Interviewer: What is the target, and where does the binder sit on it?

Designer: It is a Rap1a immunity protein domain-containing protein from Sphingomonadales, possibly just one domain of it. The site is mostly helical, a hydrophobic surface with some loops and positively charged side chains. Every structure and binding effect discussed here is inferred by computation, not observed.

Interviewer: The target sequence is: MVRAGVLAALVAAVWAAPASAQSMRADIFLQKADALAAKGPLALLSGDMGKLKAEMRGSAEQLRAERLAAVKAGQKPVYCPPAQQGNLGVSEILDHFRSIPVAERSRMTTKDAFKRLMMKKYPCPA

The starting design, a 65-residue minibinder, is: SAEAEAELKKRTFYAILQILMDADDEQGVSPEERRRRAAEKIAPVIRPYLTILPIIRRRQAAENA

Predicted complex (target, then binder):
């Protein structure tokens, strides 16, 4: 049995990963996700868990900032989410990354891949 | 089987990562409380893995012997 204190410490460590220098290529992001999937609950022991979370959060924050800046400037935003937007499902995100051809994944960032998904899921009206 | 173990591991990882992502969006919750709530949600997700996987591994090892 995992002691409650140990689980709480592992969970807290996830937020210790930096959210800042987001340069992870989409192929590396997916590679890390697949490696963690093979670990199941032991993925919590890996520093990559926090890195993936930080990368997704940072990508979402940057895209939101770009959308809001476009609106403020009177420009068409890149995507138009509903006012009460929940998080995308992890499986939905990873399936999207898998749908991108391998050669293309190596030439784009995780943010770029996320952007395509947001544009597809939340298209703006004409 | 090895396929059943892999699927359980994958779904467990997806559930954990989802809980962690959703925790970032909680409103009006301190960072400490956010982490505590996430740990509470993760615990039941890993419990089946802790009870079922050893059984699967023991049966798989016996079959491979």
């Amino acid at each position: 049995m995992v002691r409650a204190g140990v689980l709480a410490a592992l969970v807290a460590a996830v937020w210790a990963a930096p959210a800042s220098a987001q340069s992870m290529r989409a192929d590396i992001f997916l590679q890390k996700a697949d490696a963690l999937a093979a670990k199941g609950p032991l993925a919590l022991l890996s520093g990559d868990m926090g890195k993936l979370k930080a990368e997704m959060r940072g990508s979402a924050e940057q895209l939101r900032a770009e959308r809001l800046a476009a609106v403020k400037a009177g420009q068409k935003p890149v995507y138009c989410p509903p006012a009460q937007q929940g998080n995308l499902g992890v499986s939905e995100i990873l399936d999207h990354f898998r749908s991108i051809p391998v050669a293309e994944r190596s030439r784009m960032t995780t943010k770029d891949a996320f952007k395509r998904l947001m544009m597809k899921k939340y298209p703006c009206p004409a | 089987s090895a396929e059943a173990e892999a699927e359980l591991k994958k779904r467990t990882f997806y559930a954990i990562l989802q809980i962690l992502m959703d925790a970032d969006d909680e409103q009006g919750v301190s960072p400490e409380e956010r982490r505590r709530r996430a740990a509470e949600k993760i615990a039941p997700v890993i419990r089946p893995y802790l009870t079922i996987l050893p059984i699967i591994r023991r049966r798989q090892a016996a079959e491979n012997a």

How do they fit together?

Designer: The binder's first helix supplies most of the interface, including Phe13, Ile16, Leu17 and Leu20, and its second helix adds lighter contacts. Mutations are always in the binder. Each mutant is compared with the reference, meaning the best design so far.

Interviewer: Take Ala2Gly. Ala2 lies at the start of the first helix, with no lasting target contact. What happens?

Designer: Predicted affinity rises, and this mutant becomes the reference. Gly2 doesn't engage the target either. Binder Leu50 gains a contact with target Val2, but the contacts offer no clear explanation.

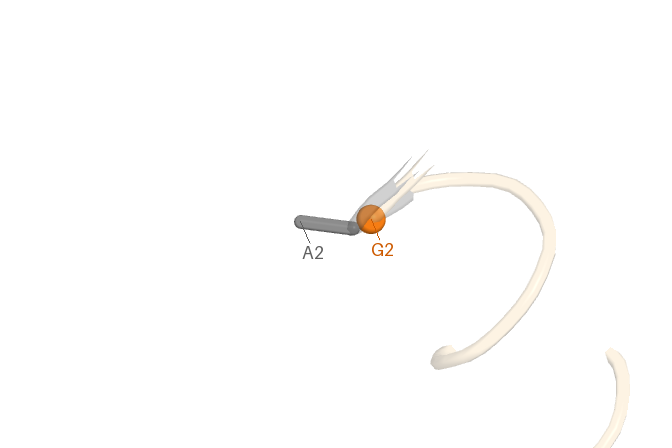
Ala2Gly, with no target residue near enough to draw; close-ups show old side chains in gray, new ones in orange and target residues in blue. Dashes in these pictures mark polar contacts in a single prediction; a bond that most other predictions lack is treated as absent in the text.

Interviewer: What about Ile42Leu with Tyr49Phe, in the second helix? Ile42 grazes target Leu7, Val11 and Leu44, while Tyr49 rests on target Pro41.

Designer: Predicted affinity holds steady, so neither is kept. Leu42 still brushes target Val11 and Leu44, and Phe49 stays on target Pro41. The ring probably makes that contact without needing the hydroxyl.

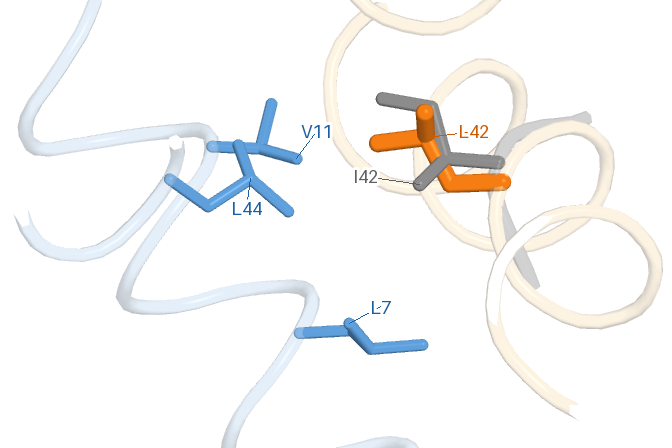
Ile42Leu beside target Leu7, Val11 and Leu44.

Interviewer: Binder Gln18 hydrogen-bonds to the backbone of target Leu88 and Val90, and binder Leu20 lies against target Val14, Trp15 and Lys53. How does Gln18Trp with Leu20Trp fare?

Designer: Predicted affinity falls, and the reference stands. Trp18 keeps the bond to target Leu88 but loses that to Val90. Trp20 leaves target Val14 and Trp15, lying instead on Met49, Gly50 and Lys53. Either the missing bond or the displaced hydrophobic packing could be responsible.

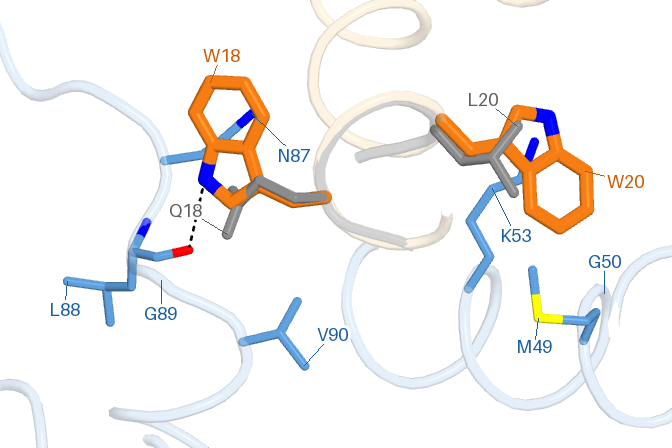
Gln18Trp and Leu20Trp with target Met49, Lys53, Asn87, Leu88 and Val90.

Interviewer: And Lys10Glu with Ile16Met? Lys10 touches target Ala37, and Ile16 sits against target Leu44 and Met49.

Designer: There is no real change in predicted affinity, and both are dropped. Glu10 still touches target Ala37, suggesting that charge matters little there. Met16 meets target Pro41 and Leu44, so another hydrophobic side chain apparently serves.

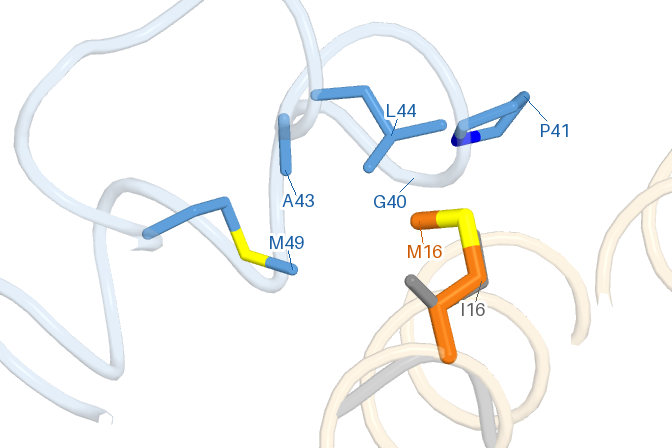
Ile16Met among target Pro41, Leu44 and Met49.

Interviewer: Consider Met21Leu with Leu50Tyr. Met21 contacts target Lys53 and Met56, and its backbone hydrogen-bonds to target Asn87. Leu50 touches target Val2.

Designer: Predicted affinity stays level, leaving the reference in place. Leu21 retains the packing without the backbone bond, and Tyr50 reaches target Met1 and Val2. Preserving the nonpolar contacts seems sufficient.

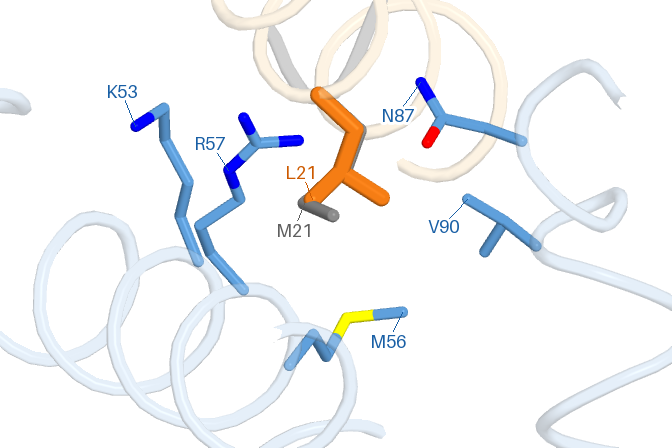
Met21Leu near target Lys53, Met56 and Asn87.

Interviewer: What does Lys10Arg do alone, at the contact with target Ala37?

Designer: It leaves predicted affinity about the same and isn't kept. Arg10 only skims that alanine. Together with the glutamate result, this suggests an undemanding position.

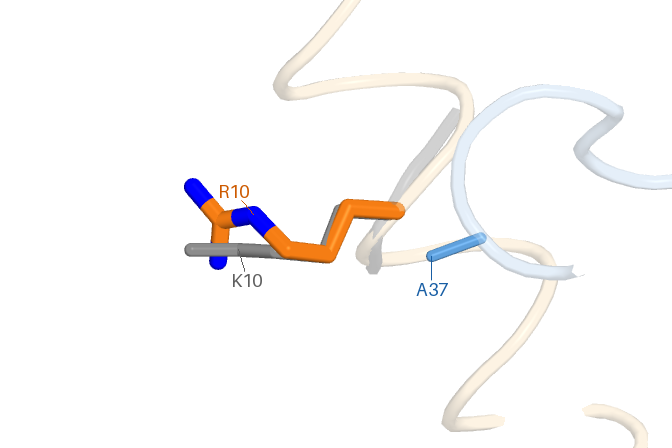
Lys10Arg next to target Ala37.

Interviewer: Binder Phe13 nestles among target Ala33, Leu36, Ala37, Ala43 and Met49. What comes of Phe13Trp with Ile42Ala, which shortens the side chain grazing target Leu7, Val11 and Leu44?

Designer: Predicted affinity falls sharply, and the pair is discarded. Trp13 additionally reaches target Gly40, Leu52 and Leu94, while Ala42 loses steady contact. Binder Ile16, Leu17 and Leu20 lose target Met49, Met56 and Val14, respectively. The larger ring may wedge its neighbors away, although the alanine could also be to blame.

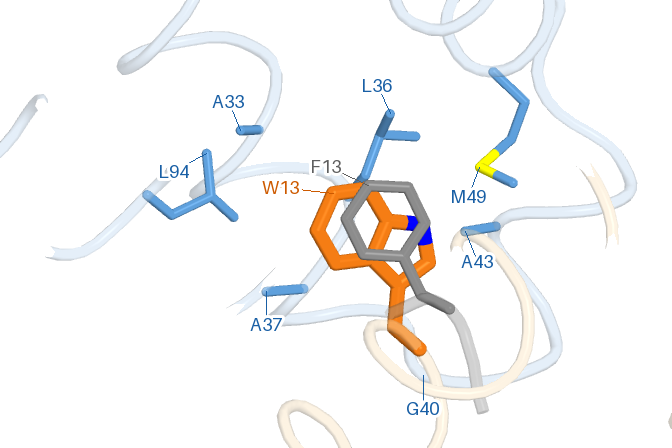
Phe13Trp among target Ala33, Leu36, Ala37, Met49 and Leu94.

Interviewer: How about Leu17Ile with Ala43Phe? Leu17 lies on target Met56 and Val90, and binder Ala43 just reaches target Leu7.

Designer: The mutant roughly matches the reference in predicted affinity and doesn't replace it. Ile17 keeps those partners and adds target Met49, while Phe43 settles against target Leu7. Binder Tyr14 loses target Val90, so gains and losses may cancel.

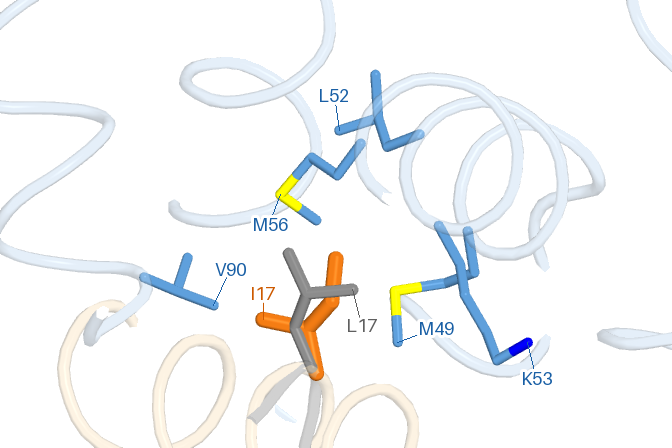
Leu17Ile with target Met49, Met56 and Val90.

Interviewer: And Ala43Ser alone, at that same glancing contact?

Designer: Predicted affinity hardly moves, so alanine stays. Ser43 also just brushes target Leu7. With both a small polar group and a large ring tolerated, this position probably contributes little.

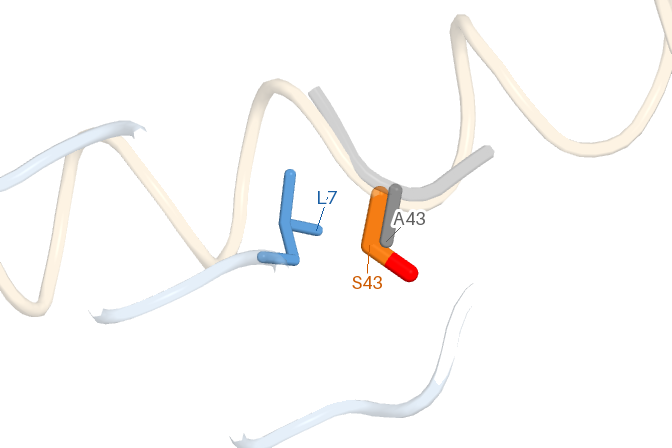
Ala43Ser beside target Leu7.

Interviewer: Now Lys9Asn with Ile16Glu. Lys9 touches target Gly40, and Ile16 has its contacts with target Leu44 and Met49.

Designer: A large fall in predicted affinity rules them out. Asn9 adds a hydrogen bond to the backbone of target Ala38, and Glu16 lies against target Pro41 and Leu44. Binder Leu20 loses target Val14 and Trp15, and binder Gln18 loses its bond to target Leu88. A carboxylate on a hydrophobic patch is the likely problem, since it sheds water without a compensating partner, but its effect isn't isolated.

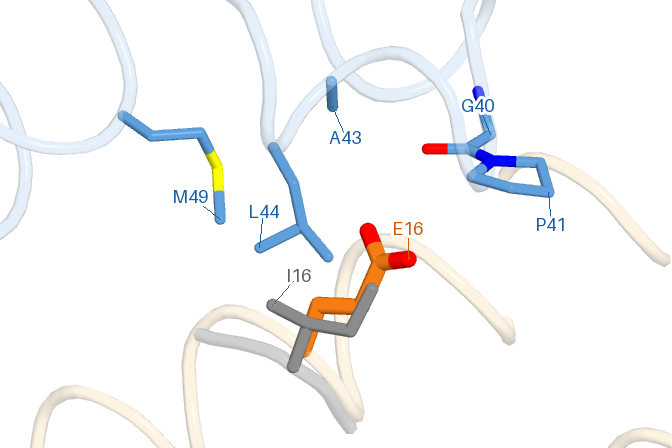
Ile16Glu among target Pro41, Leu44 and Met49.

Interviewer: Binder Asp25 hydrogen-bonds to target Asn87, and binder Ile46 rests on target Pro41. What follows from Asp25Ala with Ile46Val?

Designer: Predicted affinity is essentially unchanged, as is the reference. Ala25 gives up the bond, and Val46 still reaches the proline. That bond may be dispensable, or offset by new packing such as binder Met21 on target Ile93.

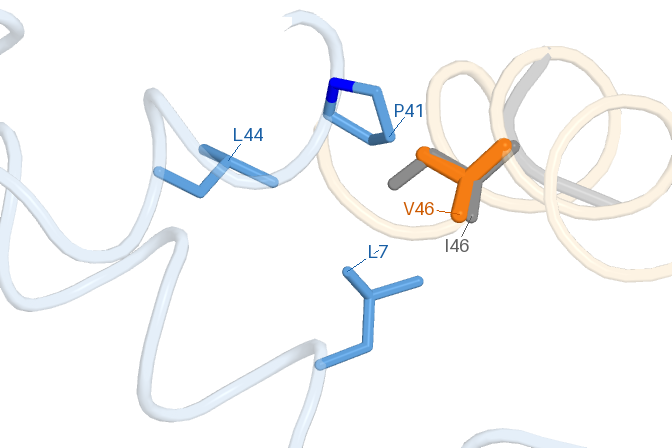
Ile46Val near target Leu7, Pro41 and Leu44.

Interviewer: Binder Tyr14 lies along target Val90, Ser91 and Leu94 and hydrogen-bonds to target Arg98. What about Tyr14Arg, with Asp25Asn at the bond to target Asn87?

Designer: They come out even in predicted affinity and aren't carried forward. Arg14 preserves the packing, trading the bond to target Arg98 for one to Ser91 and a salt bridge with Asp95. Asn25 retains its bond. Arginine's long chain and polar tip plausibly replace tyrosine's ring and hydroxyl.

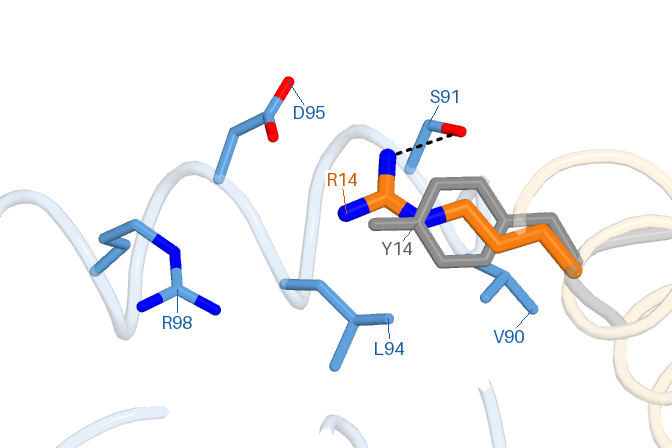
Tyr14Arg with target Val90, Ser91, Leu94, Asp95 and Arg98.

Interviewer: What of Leu17Glu with Ala39Arg? Leu17 contacts target Met56 and Val90, and Ala39 sits against target Val11.

Designer: Predicted affinity falls steeply, and neither is kept. The mutant can't be placed reliably on the target, so its contacts are unknown. Both mutations put charge at hydrophobic contacts, and arginine adds bulk, so either might disrupt the fit.

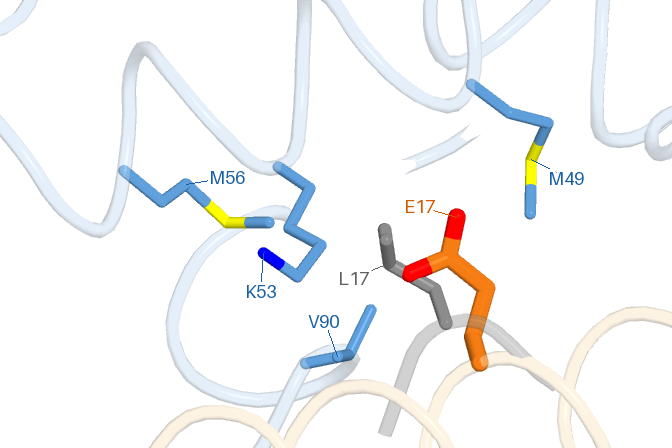
Leu17Glu overlaid on the reference pose, with target Met49, Lys53, Met56 and Val90.

Interviewer: Take Ile42Val with Leu50Trp. Ile42 grazes target Leu7, Val11 and Leu44, and Leu50 touches target Val2.

Designer: Here predicted affinity rises, and both join Gly2 in the reference. Val42 keeps the same faint contacts, while Trp50 leaves target Val2 and brushes target Pro41. Binder Lys9 gains target Ala38, and binder Phe13 exchanges target Ala33 for Gly40. The binder may seat a little differently, but neither mutation can be credited alone.

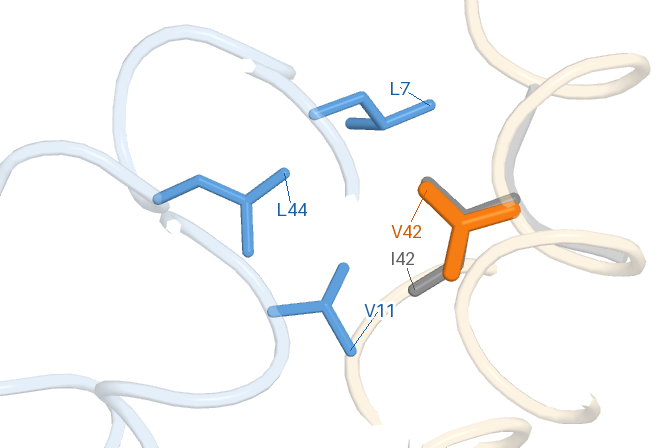
Ile42Val beside target Leu7, Val11 and Leu44.

Interviewer: In this reference, binder Asp25 forms a salt bridge with target Arg57 as well as bonding to target Asn87. What does Asp25Met do?

Designer: It makes little difference to predicted affinity, so aspartate remains. Met25 loses both polar interactions and simply leans on target Asn87. Perhaps competition from water leaves those interactions worth little.

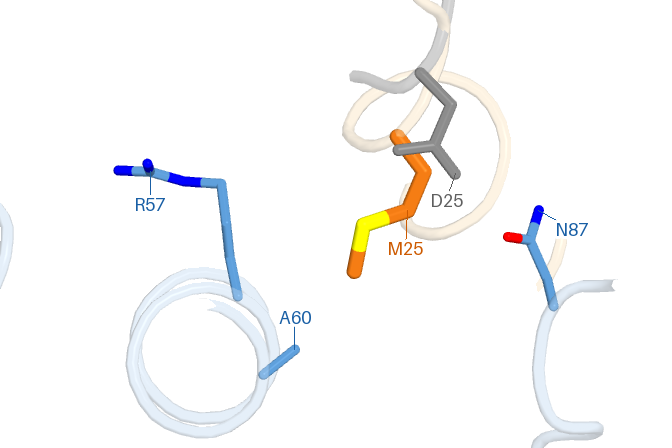
Asp25Met near target Arg57, Ala60 and Asn87.

Interviewer: And Pro48Arg with Ile52Lys? Both positions are in the second helix, without persistent target contact.

Designer: The pair raises predicted affinity and enters the reference. Neither new residue engages the target, and binder Ile46 loses target Pro41, so contacts don't explain the gain. Removing proline may steady the helix, and lysine may suit solvent better than isoleucine, but these are conjectures.

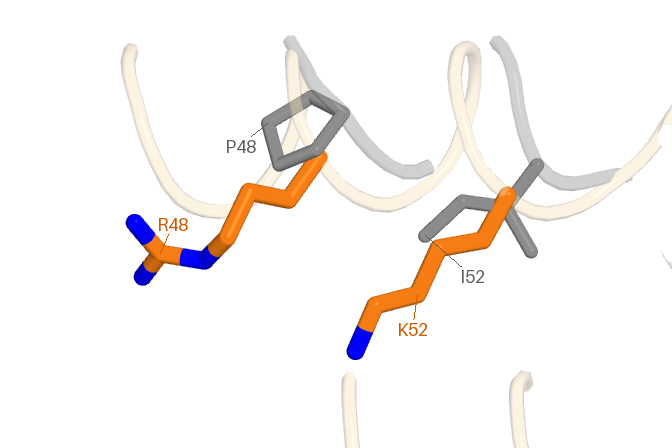
Pro48Arg and Ile52Lys, with no target residue near enough to draw.

Interviewer: What happens when Lys10Arg and Ile46Val are combined? Lys10 touches target Ala37, and Ile46 now lies on target Leu7.

Designer: Predicted affinity stays about where it is, and the reference holds. Arg10 keeps the alanine contact, Val46 moves to target Pro41, and binder Val42 sits more firmly on target Leu7 and Val11. These look like equivalent ways of packing.

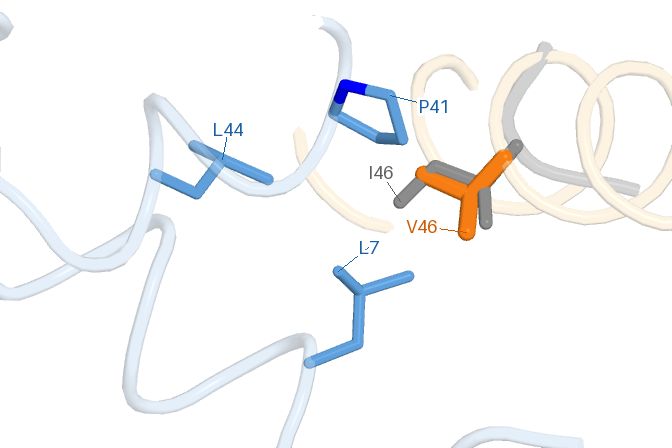
Ile46Val with target Leu7, Pro41 and Leu44.

Interviewer: And Asp22Asn with Asp25Trp? Both aspartates hydrogen-bond to target Asn87, and Asp25 also pairs with target Arg57.

Designer: No clear shift in predicted affinity results, and neither is adopted. Asn22 keeps its bond, which apparently needs no charge. Trp25 rests on target Ala60 instead, again suggesting a permissive position.

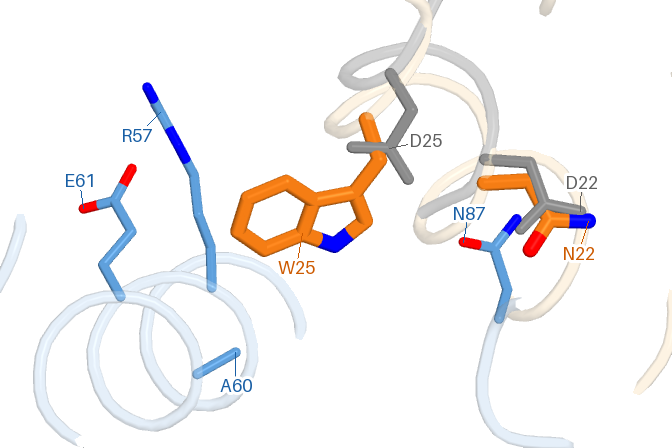
Asp22Asn and Asp25Trp with target Arg57, Ala60, Glu61 and Asn87.

Interviewer: Which design is best overall?

Designer: The one carrying Ala2Gly, Ile42Val, Pro48Arg, Leu50Trp and Ile52Lys. Its predicted affinity is far above the starting design's, and its interface is modelled with confidence. Its sequence is: SGEAEAELKKRTFYAILQILMDADDEQGVSPEERRRRAAEKVAPVIRRYWTKLPIIRRRQAAENA

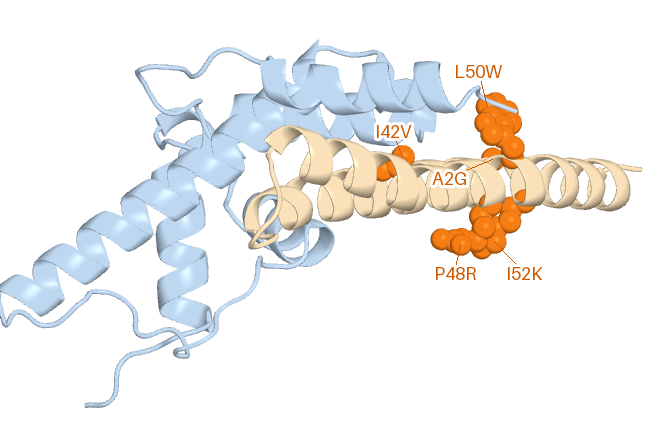
The final complex, with the target pale blue, the binder pale orange and side chains that differ from the start as orange spheres.

Interviewer: So what does this target want from a binder?

Designer: The predictions favor a hydrophobic face on the first helix: Phe13 against target Leu36, Ala37 and Met49, isoleucine or methionine at 16 against target Pro41 and Leu44, leucine or isoleucine at 17 against target Met56 and Val90, and Leu20 against target Val14 and Trp15. Around that face, the best design keeps Gln18 bonded to the target backbone and Asp24 paired with target Trp15 and Lys53, though Asp24 is never varied. Binder position 14 accepts tyrosine or arginine, while 10, 25 and 43 tolerate varied chemistry.

The predictions disfavor charge at binder positions 16, 17 and 39, tryptophan at 13, 18 and 20, and alanine at 42, although each warning rests on paired mutations. The predicted gains come from positions with little or no target contact, which favors preserving the central hydrophobic face while refining the helices around it.